Student: The target is spinach chloroplast oxygen-evolving enhancer protein 3: EARPIVVGPPPPLSGGLPGTENSDQARDGTLPYTKDRFYLQPLPPTEAAQRAKVSASEILNVKQFIDRKAWPSLQNDLRLRASYLRYDLKTVISAKPKDEKKSLQELTSKLFSSIDNLDHAAKIKSPTEAEKYYGQTVSNINEVLAKLG

The starting minibinder has 69 residues: SKFIKNIKKFQKMIEILQKEIVNAKKEFLYLKKEGSKGAMLAEFILYFLQNQKKNQEDQMEDQIEKYLQ

Co-folded model of the target and the binder:
């Protein structure tokens, strides 16, 4: 069975940005099924780093779905958590000095590559591939978190 | 039947998400071209909707596979 997507409070309206009427319309007028449930609140870099740590921790919890071979649940939860993590890491990277920015970008790229591979393992329903790429994802998460401080 | 009702439910949601993805992609590309502060959030919304569509597609495929067993 499909699980409902758990999201936080609605994002603030983009209001005032030239040419963004469609974004507000998409939320209020063209996204009727998701407008109250779909959002991400932008956070400043320090808070984005903390939410990134939470999202990363939640990604580690997908191990339970691998053990149960609950492949759709794995994909749904992984995709949700990865979406938040990707956004927050971009926020953190944008605030880093140039030399730290490059290092974190490389680790982030490596992490999301392993997450994509784990998603694919769930798509093909392979426990062996899922265990392999879960392990890589854990290792990559630890490297990224070390850079967040 | 319950199976057919579930498949139609997935198909309807996939159709809705596809229309929303088209609009979200236009918004993202516009904001990116403008250099707007909102481009990052628009990109998140696009990825989120794309992932929601993938979720529906994969769940539908899983139910079809189980039904045919």

Where do they meet?

Tutor: Mainly along the binder's second helix. At one end, binder Met40, Phe44 and Phe48 cover a patch that includes target Phe38, Leu40, Leu80, Tyr84 and Tyr87. Midway, binder Asn51 and Asn55 form hydrogen bonds, and farther along, acidic side chains pair with target Arg79, Lys123 and Lys125. The structures are all modelled, so every effect on binding is a prediction.

Student: How does N55T affect the bound state?

Tutor: It is predicted to destabilise it. Binder Asn55 hydrogen-bonds to target Asn76 and Arg79, whereas threonine keeps only the Arg79 bond, and the pose shifts. Its short, branched side chain probably cannot bridge the pair as the amide does. The starting design remains the incumbent.

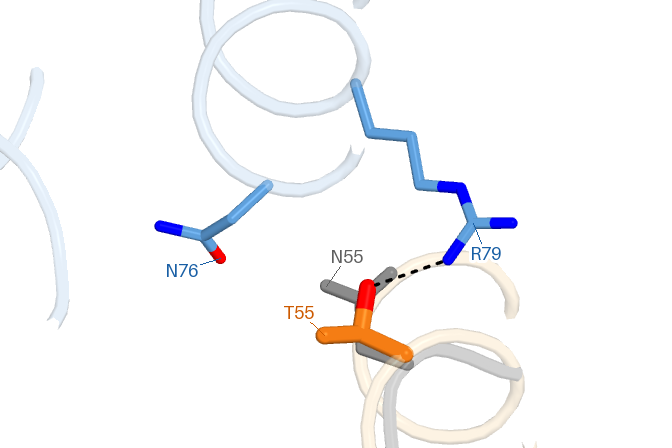
N55T beside target Asn76 and Arg79, with the old binder overlaid on the new pose, the old side chain gray, the new one orange and target residues blue. Throughout, dashed lines are the polar contacts of just the one model drawn; the text counts only contacts that most of the models share.

Student: What's the verdict on N23Q?

Tutor: Indifferent, with no real change in predicted binding. On the binder's first helix, either amide only grazes target Asn22, so the extra length seems to offer little. The substitution is not kept.

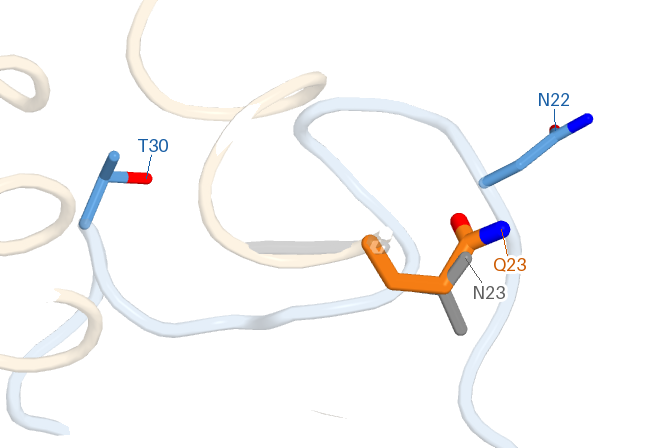
N23Q with target Asn22 and Thr30.

Student: Does N55P damage binding?

Tutor: It does; predicted binding suffers badly. Asparagine bonds to target Asn76 and Arg79, but with proline no reliable pose emerges. Proline lacks both the side-chain amide and the backbone NH, so it may disrupt the helix as well as those bonds.

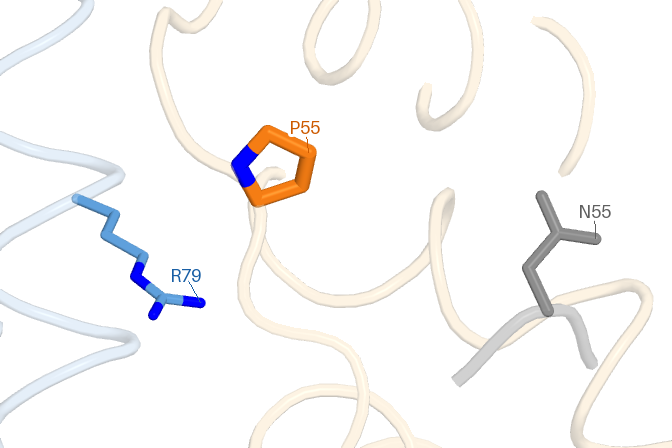
N55P near target Arg79, with the old binder overlaid on the new pose.

Student: Would E20R/E27S outcompete the incumbent?

Tutor: Plausibly not; the predictions look evenly matched. On the first helix, binder Glu20 rests on target Leu31, while arginine merely brushes target Gly8. Binder Ser27 settles against target Ile5, where glutamate had only glancing contacts elsewhere. The shifted pose gains first-helix contacts and sheds second-helix ones, perhaps an even trade.

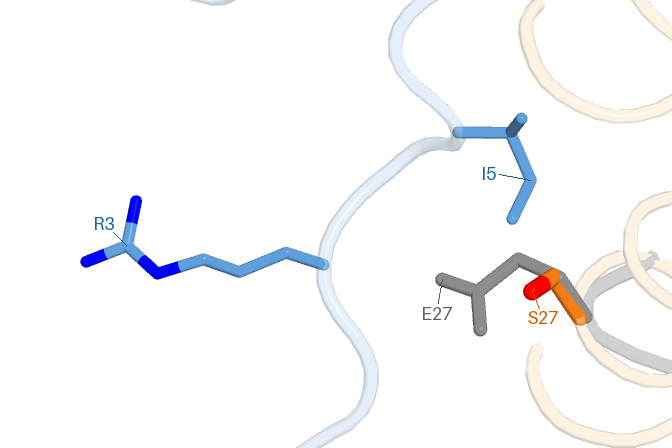
E27S with target Arg3 and Ile5, the old binder overlaid on the new pose.

Student: Does Y47W raise binding?

Tutor: It doesn't; computed binding is flat. Binder Tyr47, on the second helix, lies against target Arg86. Tryptophan keeps that contact and spreads onto target Ala82 and Ser83, but more aromatic surface apparently adds little here.

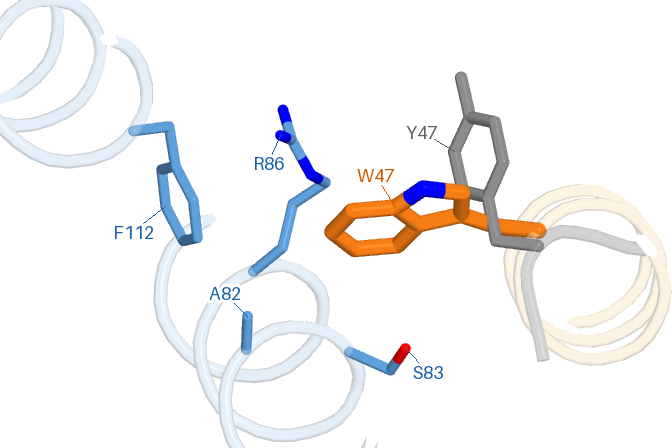
Y47W with target Ala82, Ser83, Arg86 and Phe112.

Student: Suppose Y47D goes in. What happens to binding?

Tutor: Predicted binding increases slightly. Aspartate gives up the ring's contact with target Arg86 and hydrogen-bonds to target Ser83 in a shifted pose. A small, negatively charged acceptor plausibly suits a spot beside a hydroxyl and an arginine. This design becomes the incumbent.

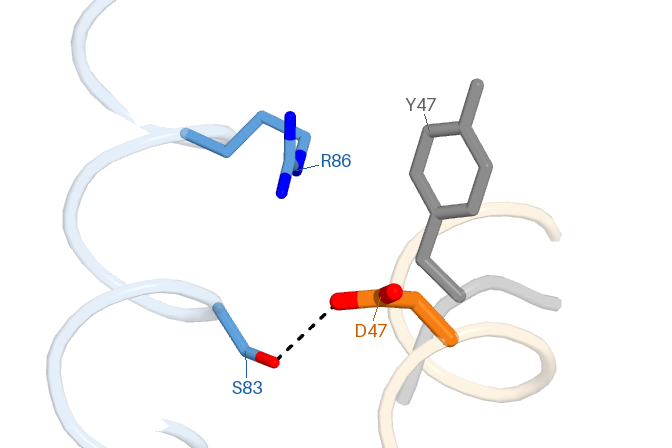
Y47D with target Ser83 and Arg86.

Student: How would you characterise the impact of E43D?

Tutor: The modelled bound state is destabilised. Either acid at this second-helix position forms a salt bridge with target Lys90, so the contacts don't explain the loss. The pose does shift, possibly to accommodate aspartate's shorter reach.

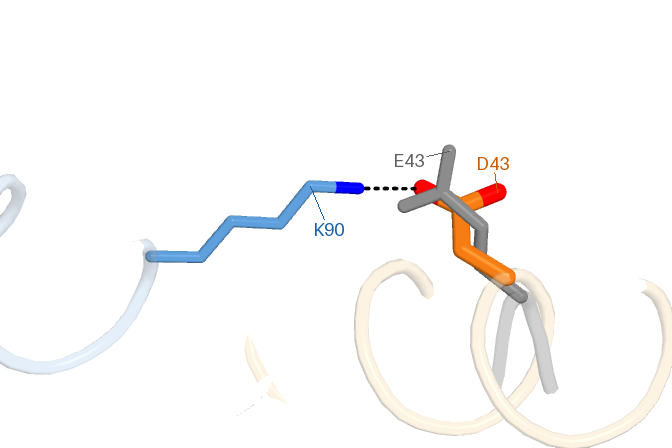
E43D with target Lys90, the old binder overlaid on the new pose.

Student: What's the binding verdict on F44V?

Tutor: Unfavorable, with far weaker predicted binding. Binder Phe44 nestles among target Leu40, Ser83, Tyr84 and Tyr87, while the valine design has no dependable pose. Valine is probably too small to fill this largely hydrophobic patch, and it is also a poorer helix former.

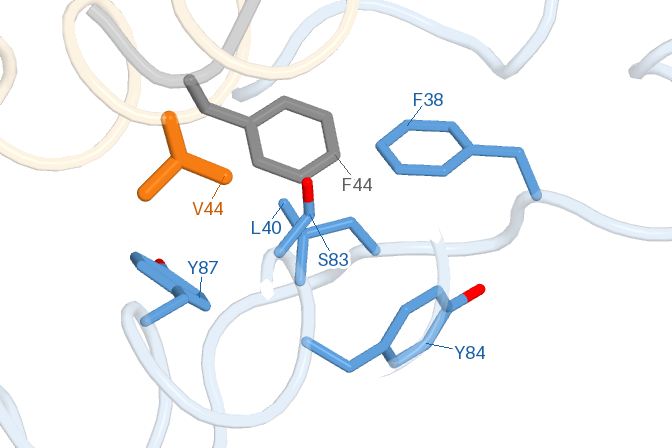
F44V with target Phe38, Leu40, Ser83, Tyr84 and Tyr87.

Student: Assess whether E27D damages binding.

Tutor: It doesn't; computed binding is stable. Binder Glu27 hardly reaches target Arg3, while aspartate meets target Ala26 and Thr30 as the pose shifts. The first helix picks up other contacts too, without evident benefit, so Glu27 stays.

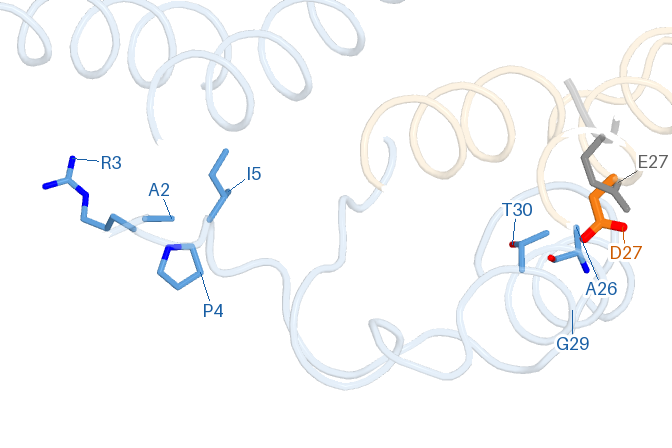
E27D with target Arg3, Ala26, Thr30 and their neighbours.

Student: Would M13Y/E27K beat the incumbent for the target?

Tutor: Plausibly not; they are predicted to be about level. Binder Met13, also on the first helix, has no steady partner, and tyrosine only skims target Leu31. Binder Lys27 swaps a faint contact with target Arg3 for a salt bridge to Asp28 and a hydrogen bond to the Gln25 backbone. Such bonds may barely repay the cost of displacing water. Neither substitution is kept.

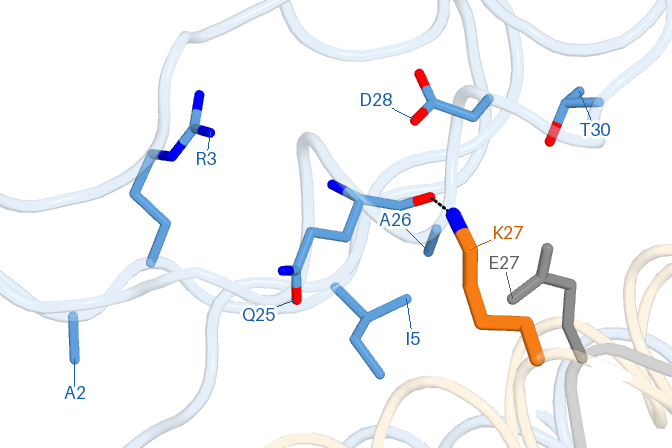
E27K with target Arg3, Gln25, Asp28 and their neighbours.

Student: Say whether E20F raises binding.

Tutor: It doesn't; it lowers predicted binding. In the incumbent, binder Glu20 just brushes target Tyr33. Phenylalanine lies on target Ala26 and Thr30, the pose shifts, and binder Asn55 loses its hydrogen bond to target Asn76. The new packing may come at the expense of a more valuable bond.

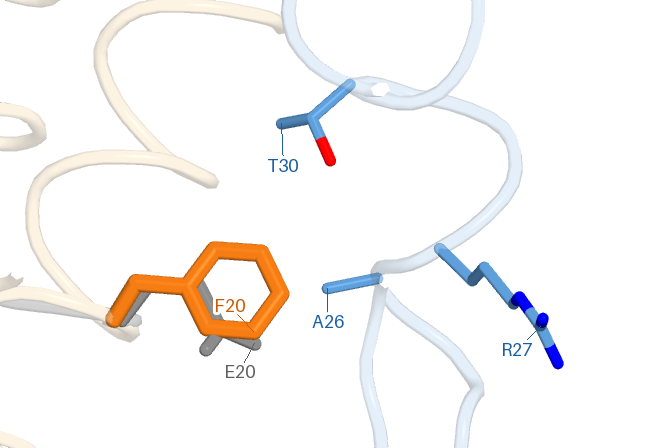
E20F with target Ala26, Arg27 and Thr30, the old binder overlaid on the new pose.

Student: What happens if N55F is introduced?

Tutor: Modelled binding decreases sharply. The ring touches target Val7, Pro72 and Asn76 in a different pose, but cannot make asparagine's hydrogen bonds to target Asn76 and Arg79. Together with threonine and proline, this suggests that the position needs a well-placed amide.

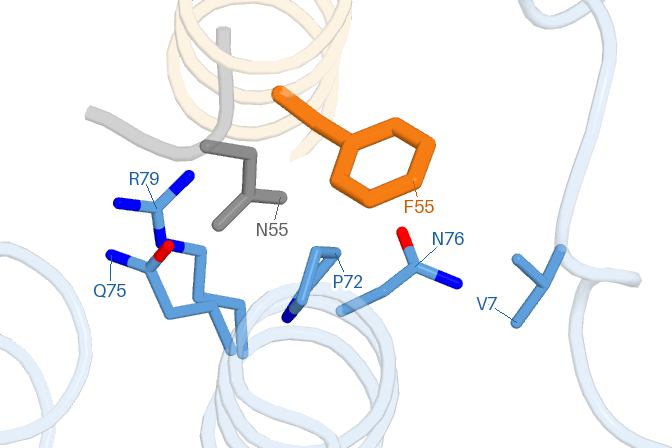
N55F with target Val7, Pro72, Gln75, Asn76 and Arg79.

Student: What does K54I do to the bound state?

Tutor: It is expected to destabilise it. Binder Lys54, on the second helix, lies along target Arg79, whereas isoleucine meets target Pro72, Gln75 and Asn76 in a different pose. A long, flexible chain may fit beside that arginine better than a branched one, despite the like charges.

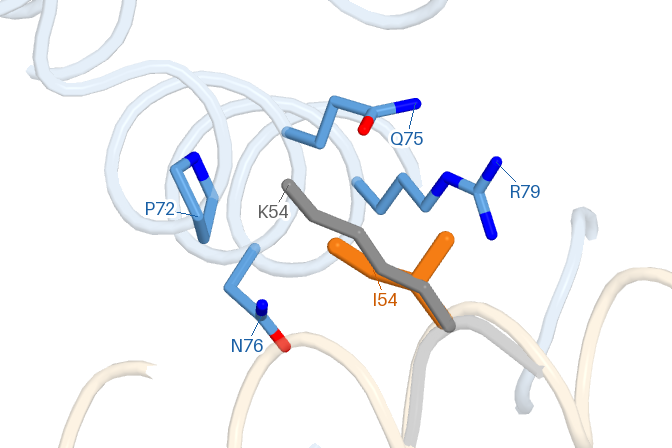
K54I with target Pro72, Gln75, Asn76 and Arg79, the old binder overlaid on the new pose.

Student: And the verdict on E27K/N55T?

Tutor: Unfavorable: weaker predicted binding. Binder Lys27 leaves the fringe of target Arg3 to hydrogen-bond with target Ser14 and touch Ala26. Binder Thr55 bonds to target Arg79 but only leans on Asn76, and binder Asp47 and Asn51 lose their bonds to target Ser83. N55T is the likelier cause, since it also fares worse alone.

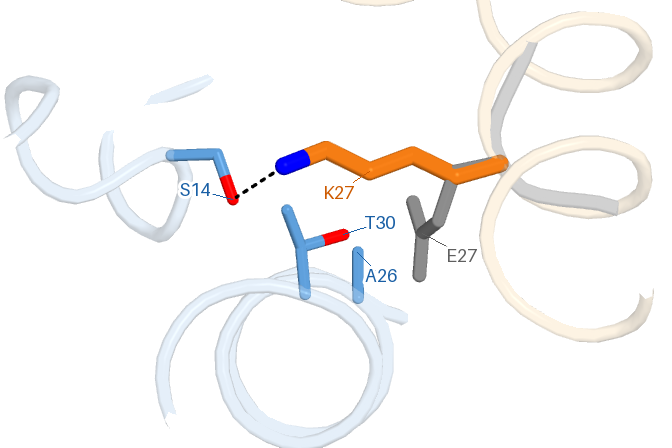
E27K with target Ser14, Ala26 and Thr30, the old binder overlaid on the new pose.

Student: Does F10Y/F48I damage binding?

Tutor: It doesn't; predicted binding improves. Position 10, on the first helix, has no steady target contact with either ring. Binder Phe48 touches target Phe38 and Leu80, while isoleucine touches Phe38 and Ser83. In the shifted pose, binder Asp47 gains a salt bridge to target Arg86, binder Asn51 bonds to the backbone of target Arg79, and binder Gln52 meets target Phe38. The smaller side chain may let the helix seat better, though neither substitution is tested alone. Both enter the incumbent.

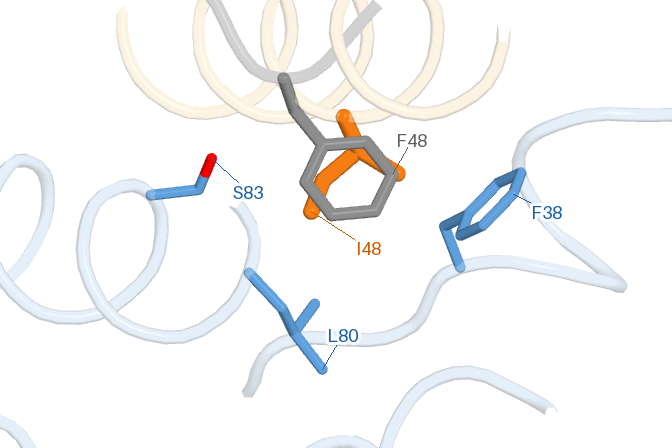
F48I with target Phe38, Leu80 and Ser83.

Student: Would I48Q outcompete that incumbent?

Tutor: Plausibly not; their computed binding is similar. Glutamine still rests on target Phe38 and now hydrogen-bonds to target Ser83, while binder Asn51 loses its own bond to that serine. The gain and loss may cancel. Ile48 stays.

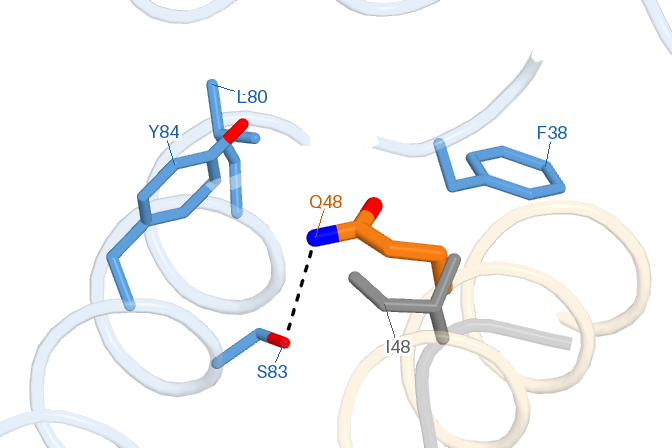
I48Q with target Phe38, Leu80, Ser83 and Tyr84.

Student: Does Y30R raise binding?

Tutor: It does, slightly, in the prediction. Neither the incumbent's tyrosine nor the new arginine holds a steady target contact from this first-helix position. The pose shifts, but the contacts leave the gain unexplained. The substitution is kept.

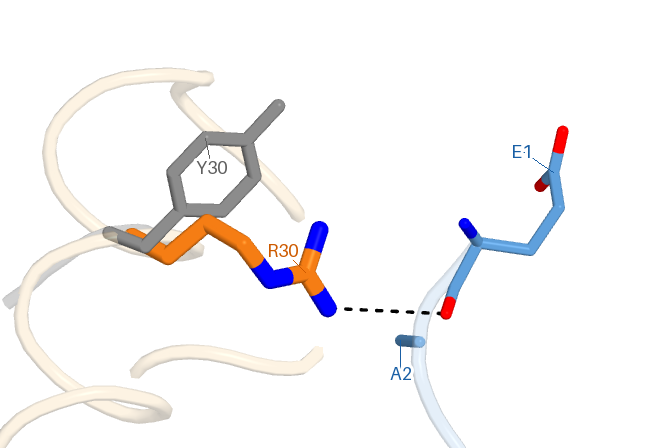
Y30R with target Glu1 and Ala2, the old binder overlaid on the new pose.

Student: Which design ranks best overall?

Tutor: The one carrying F10Y/Y30R/Y47D/F48I: SKFIKNIKKYQKMIEILQKEIVNAKKEFLRLKKEGSKGAMLAEFILDILQNQKKNQEDQMEDQIEKYLQ

It is predicted to bind far better than the start, through a confidently modelled interface along its second helix.

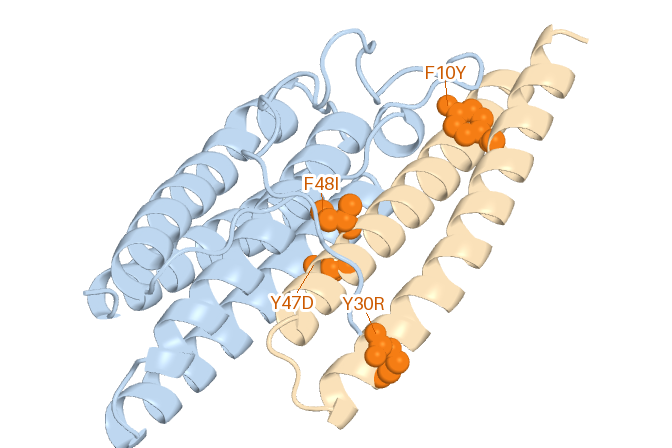
The whole final complex, with the target pale blue, the binder pale orange and the side chains of F10Y/Y30R/Y47D/F48I as orange spheres.

Student: So what does this target want from a binder?

Tutor: The predictions favor a helix with a hydrophobic end, a polar middle and an acidic tail. At the hydrophobic end, they favor a large ring at binder position 44 against target Leu40, Tyr84 and Tyr87, flanked by binder Met40 and Leu41, with glutamate rather than aspartate at 43 to reach target Lys90.

In the middle, they slightly prefer aspartate to tyrosine at 47, facing target Ser83 and Arg86, and accept either isoleucine or glutamine at 48 against target Phe38. They favor keeping binder Lys54 alongside target Arg79 and, especially, binder Asn55 bonded to target Asn76 and Arg79. In the tail, binder Asp58, Glu61, Asp62 and Glu65 pair with target Arg79, Lys123 and Lys125, although no substitution tests them.

The predictions argue against shrinking Phe44 to valine, replacing the Asn55 amide or putting proline in this helix. Extra contacts from the first helix bring no clear predicted gain, and are best avoided when they cost the second helix its hydrogen bonds.